The target is a flavin reductase family protein from an unclassified Microbacterium.

Target sequence: MIAPDEFKSAFRLHPSGVALITANVGGTQVALTASSVSAVSAEPPLVMFSISVISSSADVLKRADAVIIHLLTAGNLDLAMLGAASGVDRFADETRWSRLPTGEPVFAEAGVWLRARIIHRIDAGGSTVFVAEAVDASVSDRSVDDDGLVYRNRAWHRIGIHSLADPARLAG

Starting nanobody, numbered sequentially along the chain: QVQLQESGGGLVQPGGSLRLSCAASGSLSELLFVGWYRQPPGKQREWVATIDKYGNTGYADSVKGRFAISRDNAKNTVYLQMNDLKPEDTAVYYCNAALRGTISWGQGTQVTVSS

Backbone model:
């Protein structure tokens, strides 16, 4: 069984997409940045993500009926940093978010977000794995043109036309 | 890009009613959801109600049963009907609209509930 730091070091090199996950239970709202969001199925439309049990957001997420998953692009780097910052009120700027009828806060400047209803919560060591069904979505036209946002080796990266890998050069 | 303008505020006695309007400078069909918020004197802004593009509505516990949010797509307007008003409902009321990629806010309308 490998040490936790060995495990973390291995995964630090694996690039991840970046999401902001929000929820609201009984007036207690949370927002956190996660690099664990994965598409699971298109029909039904399922996603999964994992959250450490020691996260300040974990208790709210375990009780939530639904979450908002904001799939961040490079133009949303400040949102990614906001949801990862310790000791700040992530909702302090009241102009940046608003609530759905069901109460979940949406940072609509993120051009891509899903409302996902949680259908499974699975204890997985030091984390809880959530499986959720997407029941509503927003995708802005501008998000199609924006660079992707990636986290790797403790750094933020943008991907786009400048970083395109050409498979044809490998054939050579 | 959507401009929002609130109207319908004023002075009303406890137990009275007011209807607030949030007029949009574009088609409501481009809006994902529209909400009402209020800022009581000396307090932070708080959520009141939201209506989405499908007509689903949600309310803060403090206003359930007394307030009703609705929309009229032909007039590009969202309404907040406020009944059985109480002094604690005194606030500046703001509407906002979520669009794809942005949020727009109105400038606010004052509601004062006092005898």

All structures and effects on binding here are computed, not measured, and reflect how a structure prediction model judges the interface.

Ile51Trp + Asp52Thr + Leu99Ile comes out far behind the starting design in the prediction. In that first baseline, CDR2's Asp52 rests against the target's Pro101, with Ile51 at the fringe, while CDR3's Leu99 grazes the target's Ala108. The variant cannot be placed reliably on the target, so its contacts are unknown.

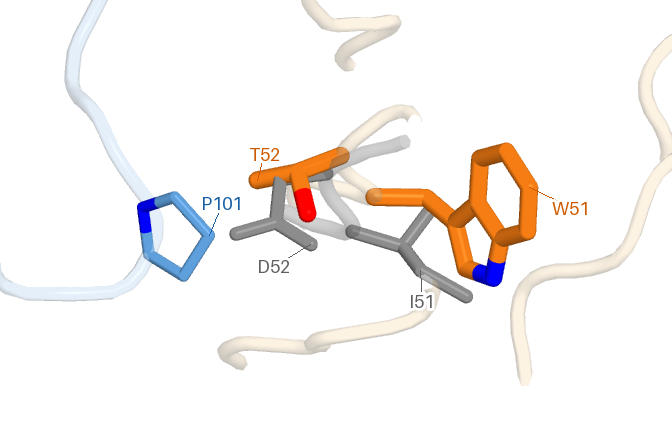
Asp52Thr and Ile51Trp near the target's Pro101, with old side chains in gray, new ones in orange and target residues in blue. Here and below, any dashes link polar atoms that lie close in one sampled model; the discussion ignores those that don't recur across predictions.

With Thr50Val + Leu99Phe + Gly101His, predicted binding is much weaker, and no dependable complex emerges. The binder's Thr50 hydrogen-bonds to the backbone of target Arg99, and its Gly101 makes a backbone hydrogen bond with target Ala108. Valine lacks threonine's hydroxyl and histidine may crowd the CDR3 loop, but the effects cannot be separated.

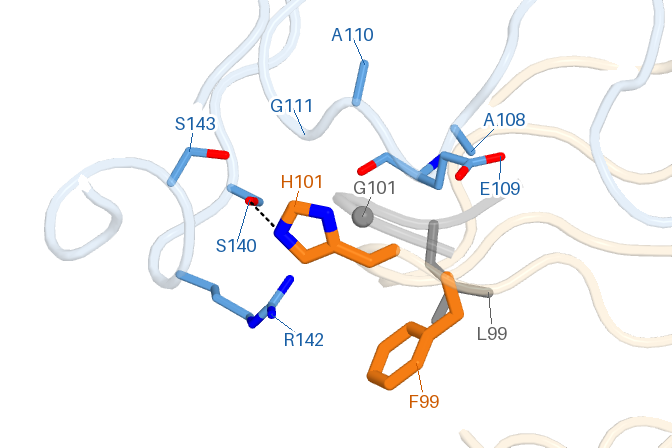
Gly101His and Leu99Phe with target residues including Ala108, Glu109 and Arg142.

Asp52Leu + Tyr54Met + Thr102Asn is expected to be a far weaker binder. The baseline's Asp52 meets target Pro101, Tyr54 skims target Asp136, and Thr102 bonds to target Ala108 through its backbone. The variant's position is too uncertain to show which change matters.

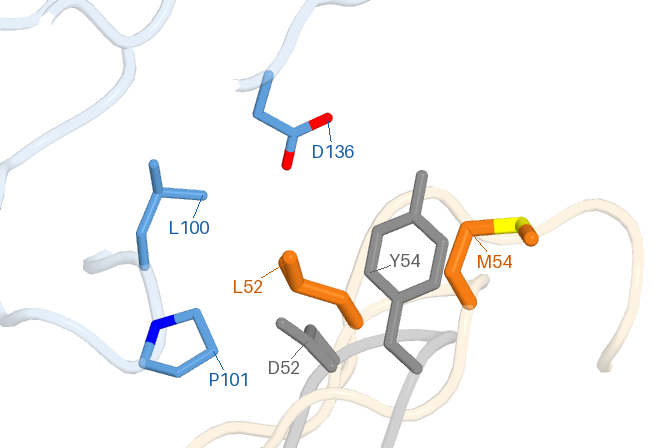
Asp52Leu and Tyr54Met with the target's Leu100, Pro101 and Asp136.

Asp52Arg + Asn56Lys + Gly101Glu also falls far behind in the prediction, without a trustworthy binding mode. It puts long, positive side chains at CDR2 positions bordering the target's nonpolar Pro101, and an acid where glycine bonds to target Ala108. Either bulk or charge could be responsible.

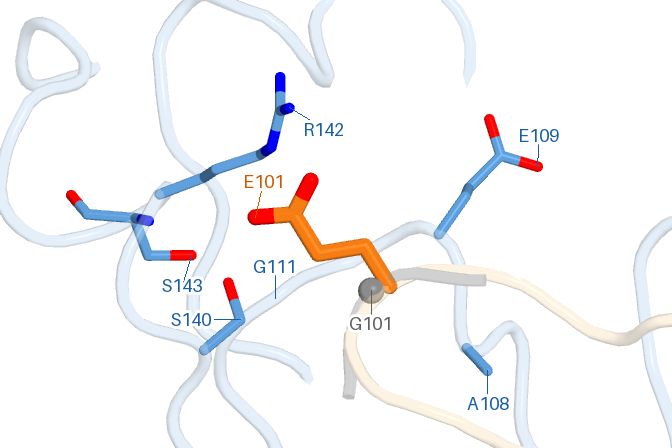
Gly101Glu, overlaid on the earlier design's pose, with target residues including Ala108 and Glu109.

Ala98Phe + Thr102Arg + Ile103Val comes out ahead in the prediction and becomes the baseline. Where alanine hardly reached the target, Phe98 lies against its Ser98, Val106, Phe107 and Ala108. Arg102 gives up threonine's backbone bond to target Ala108. Val103 trades isoleucine's contacts with target Arg96 and Ala108 for Thr95 and Ser98, keeps Trp97, and forms a backbone hydrogen bond with Thr95.

The binder's Tyr37 and Asn96 also gain hydrogen bonds to target Ser98, although its Phe33 leaves target Trp113 and its Trp105 leaves target Thr95. CDR3 seems to settle more favorably against this strand and loop, but no single substitution can take the credit.

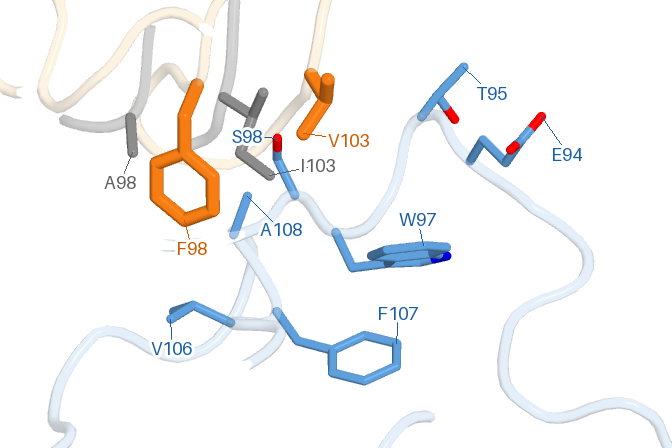
Ile103Val and Ala98Phe with target residues including Thr95, Trp97, Ser98 and Phe107.

Predicted binding is weaker with Arg102Glu. Both side chains only brush the target's Thr95 and Ala108, so contacts do not explain the drop. An added negative charge may be unwelcome at a site that includes the target's Glu94 and Glu109.

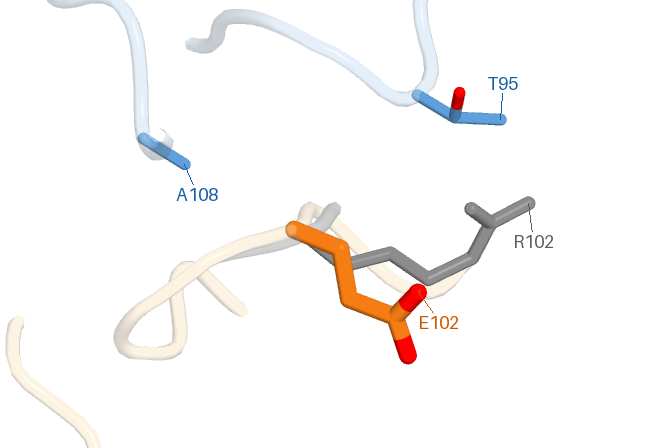
Arg102Glu with the target's Thr95 and Ala108.

Gly58Leu is expected to be a much weaker binder. This CDR2 glycine sits just at the edge of target Pro101, and with leucine the complex is no longer modelled reliably. There may be too little room for a bulky side chain beside that target loop.

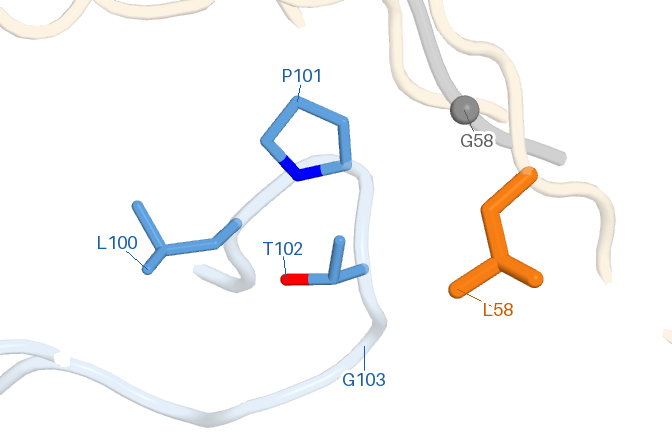
Gly58Leu beside the target's Leu100, Pro101, Thr102 and Gly103.

Phe98Leu comes out about level in the prediction, and the baseline keeps phenylalanine. Leucine retains target Ala108 but lets go of Ser98, Val106 and Phe107. The binder's Phe33 shifts from target Ser98 and Arg99 toward Pro101 and Trp113, and Tyr37 loses its bond to target Ser98. The aromatic ring thus appears dispensable when another hydrophobic side chain replaces it.

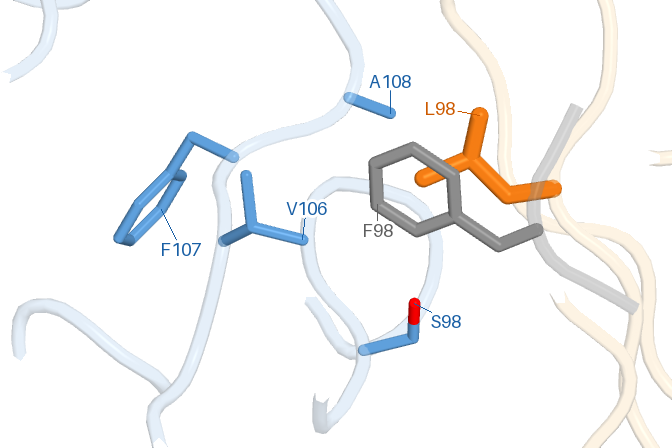
Phe98Leu with the target's Ser98, Val106, Phe107 and Ala108.

For Thr50Gly + Gly58Asp + Gly101Ala, predicted binding is far weaker and the docking is uncertain. The variant removes the hydroxyl that bonds to target Arg99 and adds side chains at the glycines facing target Pro101 and Ala108. Any of these could unsettle the fit.

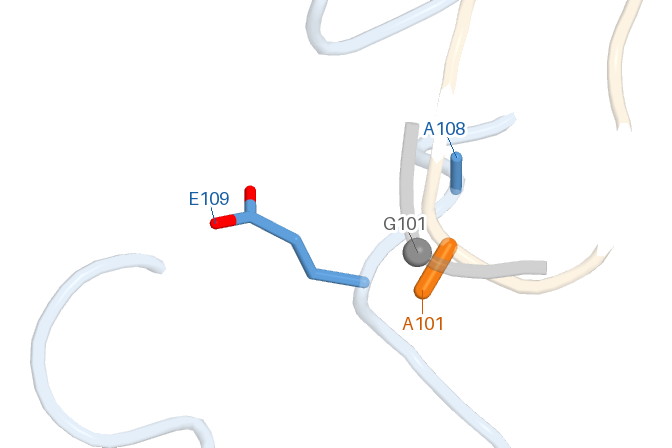
Gly101Ala, overlaid on the earlier design's pose, with the target's Ala108 and Glu109.

Arg102Gly leaves predicted binding essentially unchanged, so arginine stays. Glycine has the same marginal contact with target Thr95 and Ala108. This suggests that glutamate's penalty comes from adding an acid rather than from losing arginine.

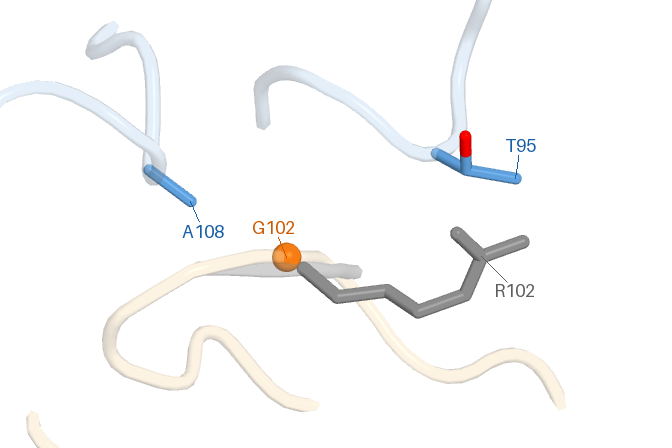
Arg102Gly with the target's Thr95 and Ala108.

Phe33Leu + Asp52Phe + Phe98Leu lands far behind in the prediction. In CDR1, Leu33 keeps target Leu100 but loses the ring's contacts with Ser98 and Arg99. Phe52 still meets target Pro101, Leu98 retains only target Ala108, and the binder's Gly101 loses its backbone bond. Since Phe98Leu alone is neutral, the cost probably lies in the other substitutions or in shrinking both rings together.

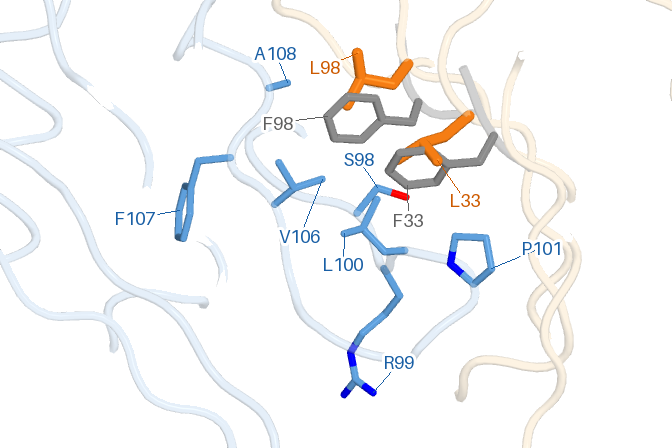
Phe33Leu and Phe98Leu with target residues including Ser98, Arg99, Leu100 and Ala108.

Tyr54Gln is expected to be a stronger binder and is carried forward as the baseline. Neither residue at this CDR2 position touches the target consistently, so the contacts offer no explanation for the gain.

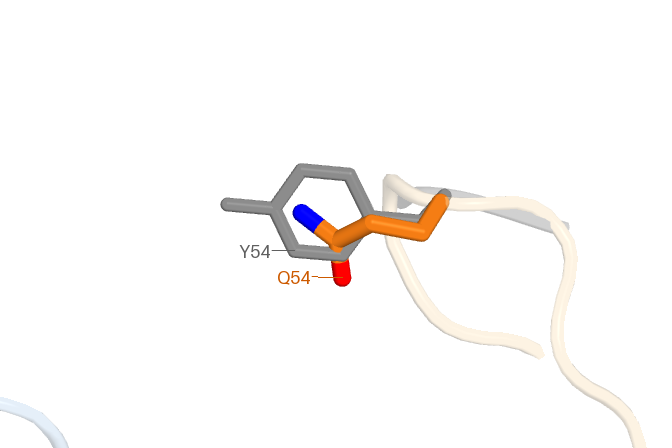
Tyr54Gln, with no target residue close enough to be drawn.

With Val103Thr, predicted binding is much weaker. Threonine still lies against target Thr95 and Trp97 and bonds to the Thr95 backbone, but valine's backbone-to-backbone bond is gone, as is the bond from binder Tyr37 to target Ser98. The two side chains are similar in shape, so the likely problem is a polar hydroxyl beside the tryptophan.

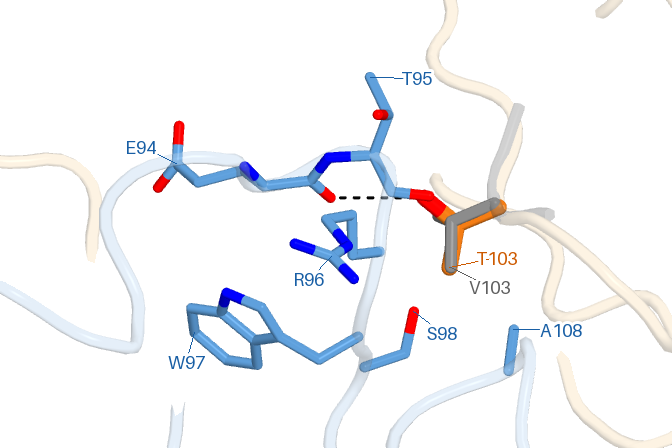
Val103Thr with target residues including Thr95, Trp97 and Ser98.

Asn96Gln + Arg100Tyr + Gly101Asn comes out far behind in the prediction. Gln96 keeps the bond to target Ser98 and adds one to the Trp97 backbone, while Asn101 preserves the backbone bond to target Ala108. Tyr100 lies against target Ser140 and Arg142 but loses arginine's hydrogen bond to Ser138. The binder's Phe33 also slides off target Ser98 and Arg99. The new contacts apparently do not offset these losses.

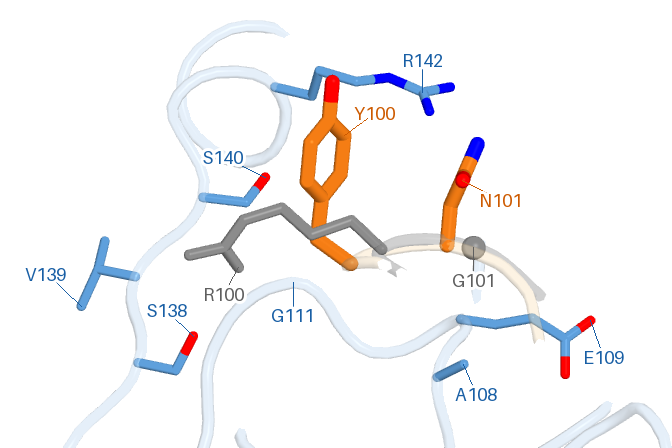
Arg100Tyr and Gly101Asn with target residues including Ala108, Ser138, Ser140 and Arg142.

Val103Arg is expected to be a far weaker binder and finds no reliable placement. A long, charged side chain probably cannot occupy valine's spot against target Thr95 and Trp97, consistent with a preference for nonpolar residues there.

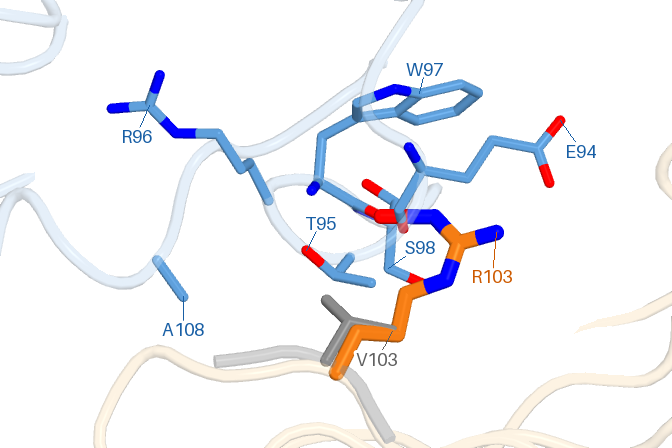
Val103Arg with target residues including Thr95, Arg96 and Trp97.

Predicted binding is much weaker for Asp52Val + Tyr59Met + Arg100Glu. Val52 still rests on target Pro101, and Met59, like tyrosine, only grazes it. Glu100 keeps target Ser140 and forms a salt bridge with Arg142, but loses the bond to Ser138. That loss may contribute, and the new charge pair does not rescue the combination.

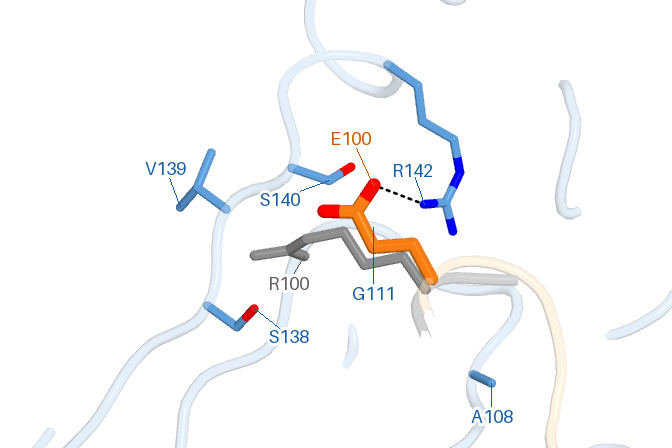
Arg100Glu with target residues including Ser138, Ser140 and Arg142.

Thr50Arg falls far behind in the prediction, with no credible complex. Threonine bonds to the backbone of target Arg99 while fitting against Leu100 and Pro101. Arginine is probably too long for this spot. Valine and glycine, tried in combinations, also lack the short polar side chain it seems to need.

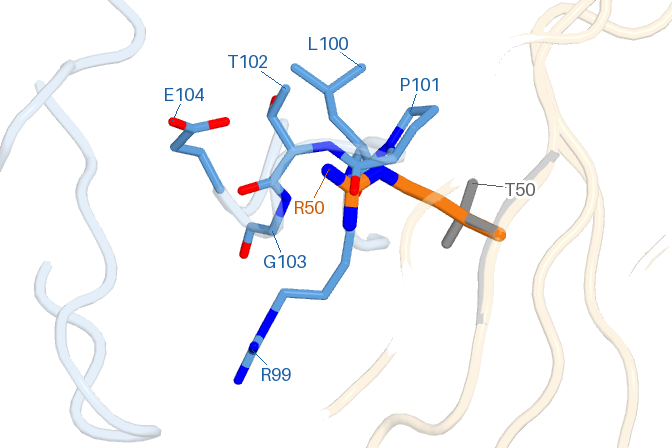
Thr50Arg, overlaid on the earlier design's pose, with target residues including Arg99, Leu100 and Pro101.

Arg100Leu + Gly101Asp + Val103Phe is expected to be a much weaker binder. Leu100 loses arginine's hold on target Ser138 and Ser140, and Asp101 loses the backbone bond to target Ala108. Phe103 keeps the bond to target Thr95 and spreads onto Arg96, Ser98 and Ala108, but binder Phe33 leaves target Arg99 and binder Phe98 leaves target Ser98. The larger ring may displace its neighbors, though its effect is not isolated.

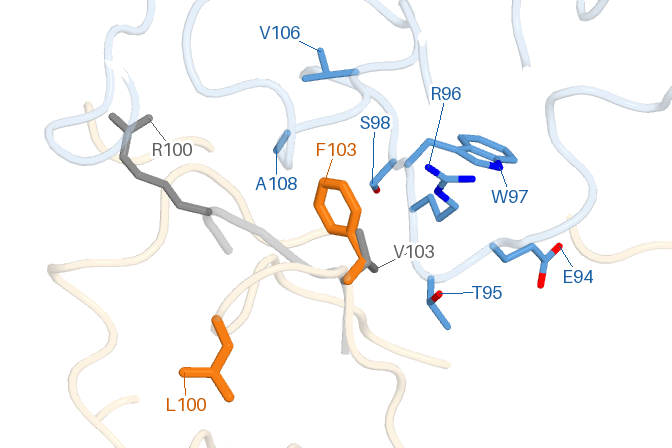
Val103Phe and Arg100Leu with target residues including Thr95, Trp97, Ser98 and Ala108.

The best design overall carries Tyr54Gln + Ala98Phe + Thr102Arg + Ile103Val. Its interface is modelled with confidence, and its predicted binding is far stronger than that of the start.

Final sequence: QVQLQESGGGLVQPGGSLRLSCAASGSLSELLFVGWYRQPPGKQREWVATIDKQGNTGYADSVKGRFAISRDNAKNTVYLQMNDLKPEDTAVYYCNAFLRGRVSWGQGTQVTVSS

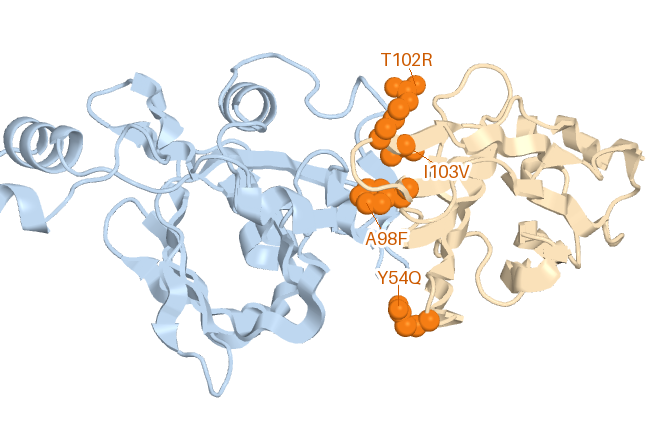
The final complex, with the target in pale blue, the binder in pale orange and side chains that differ from the start as orange spheres.

The predictions favor a binder that follows the target from Glu94 to Pro101 and reaches across to Ala108. Hydrogen bonds anchor it: binder Thr50 and Tyr37 to the target's Arg99 backbone, and binder Tyr37 and Asn96 to target Ser98. Binder Phe33 and Trp47 supply aromatic packing along this strand, while framework Arg45 and Trp105 engage target Glu94.

In CDR3, the predictions favor a compact nonpolar residue at 103 against target Thr95 and Trp97, and a hydrophobic one, phenylalanine or leucine, at 98. Arg100, which bonds to target Ser138, Gly101, which bonds to target Ala108, and CDR2's Asp52 are sensible to keep, though like Phe33 they are only changed in combinations. Position 102 accepts arginine or glycine, and glutamine is preferred to tyrosine at 54. The substitutions to avoid, by these predictions, are bulky side chains at 50 or 58, an acid at 102, and polar or charged residues at 103.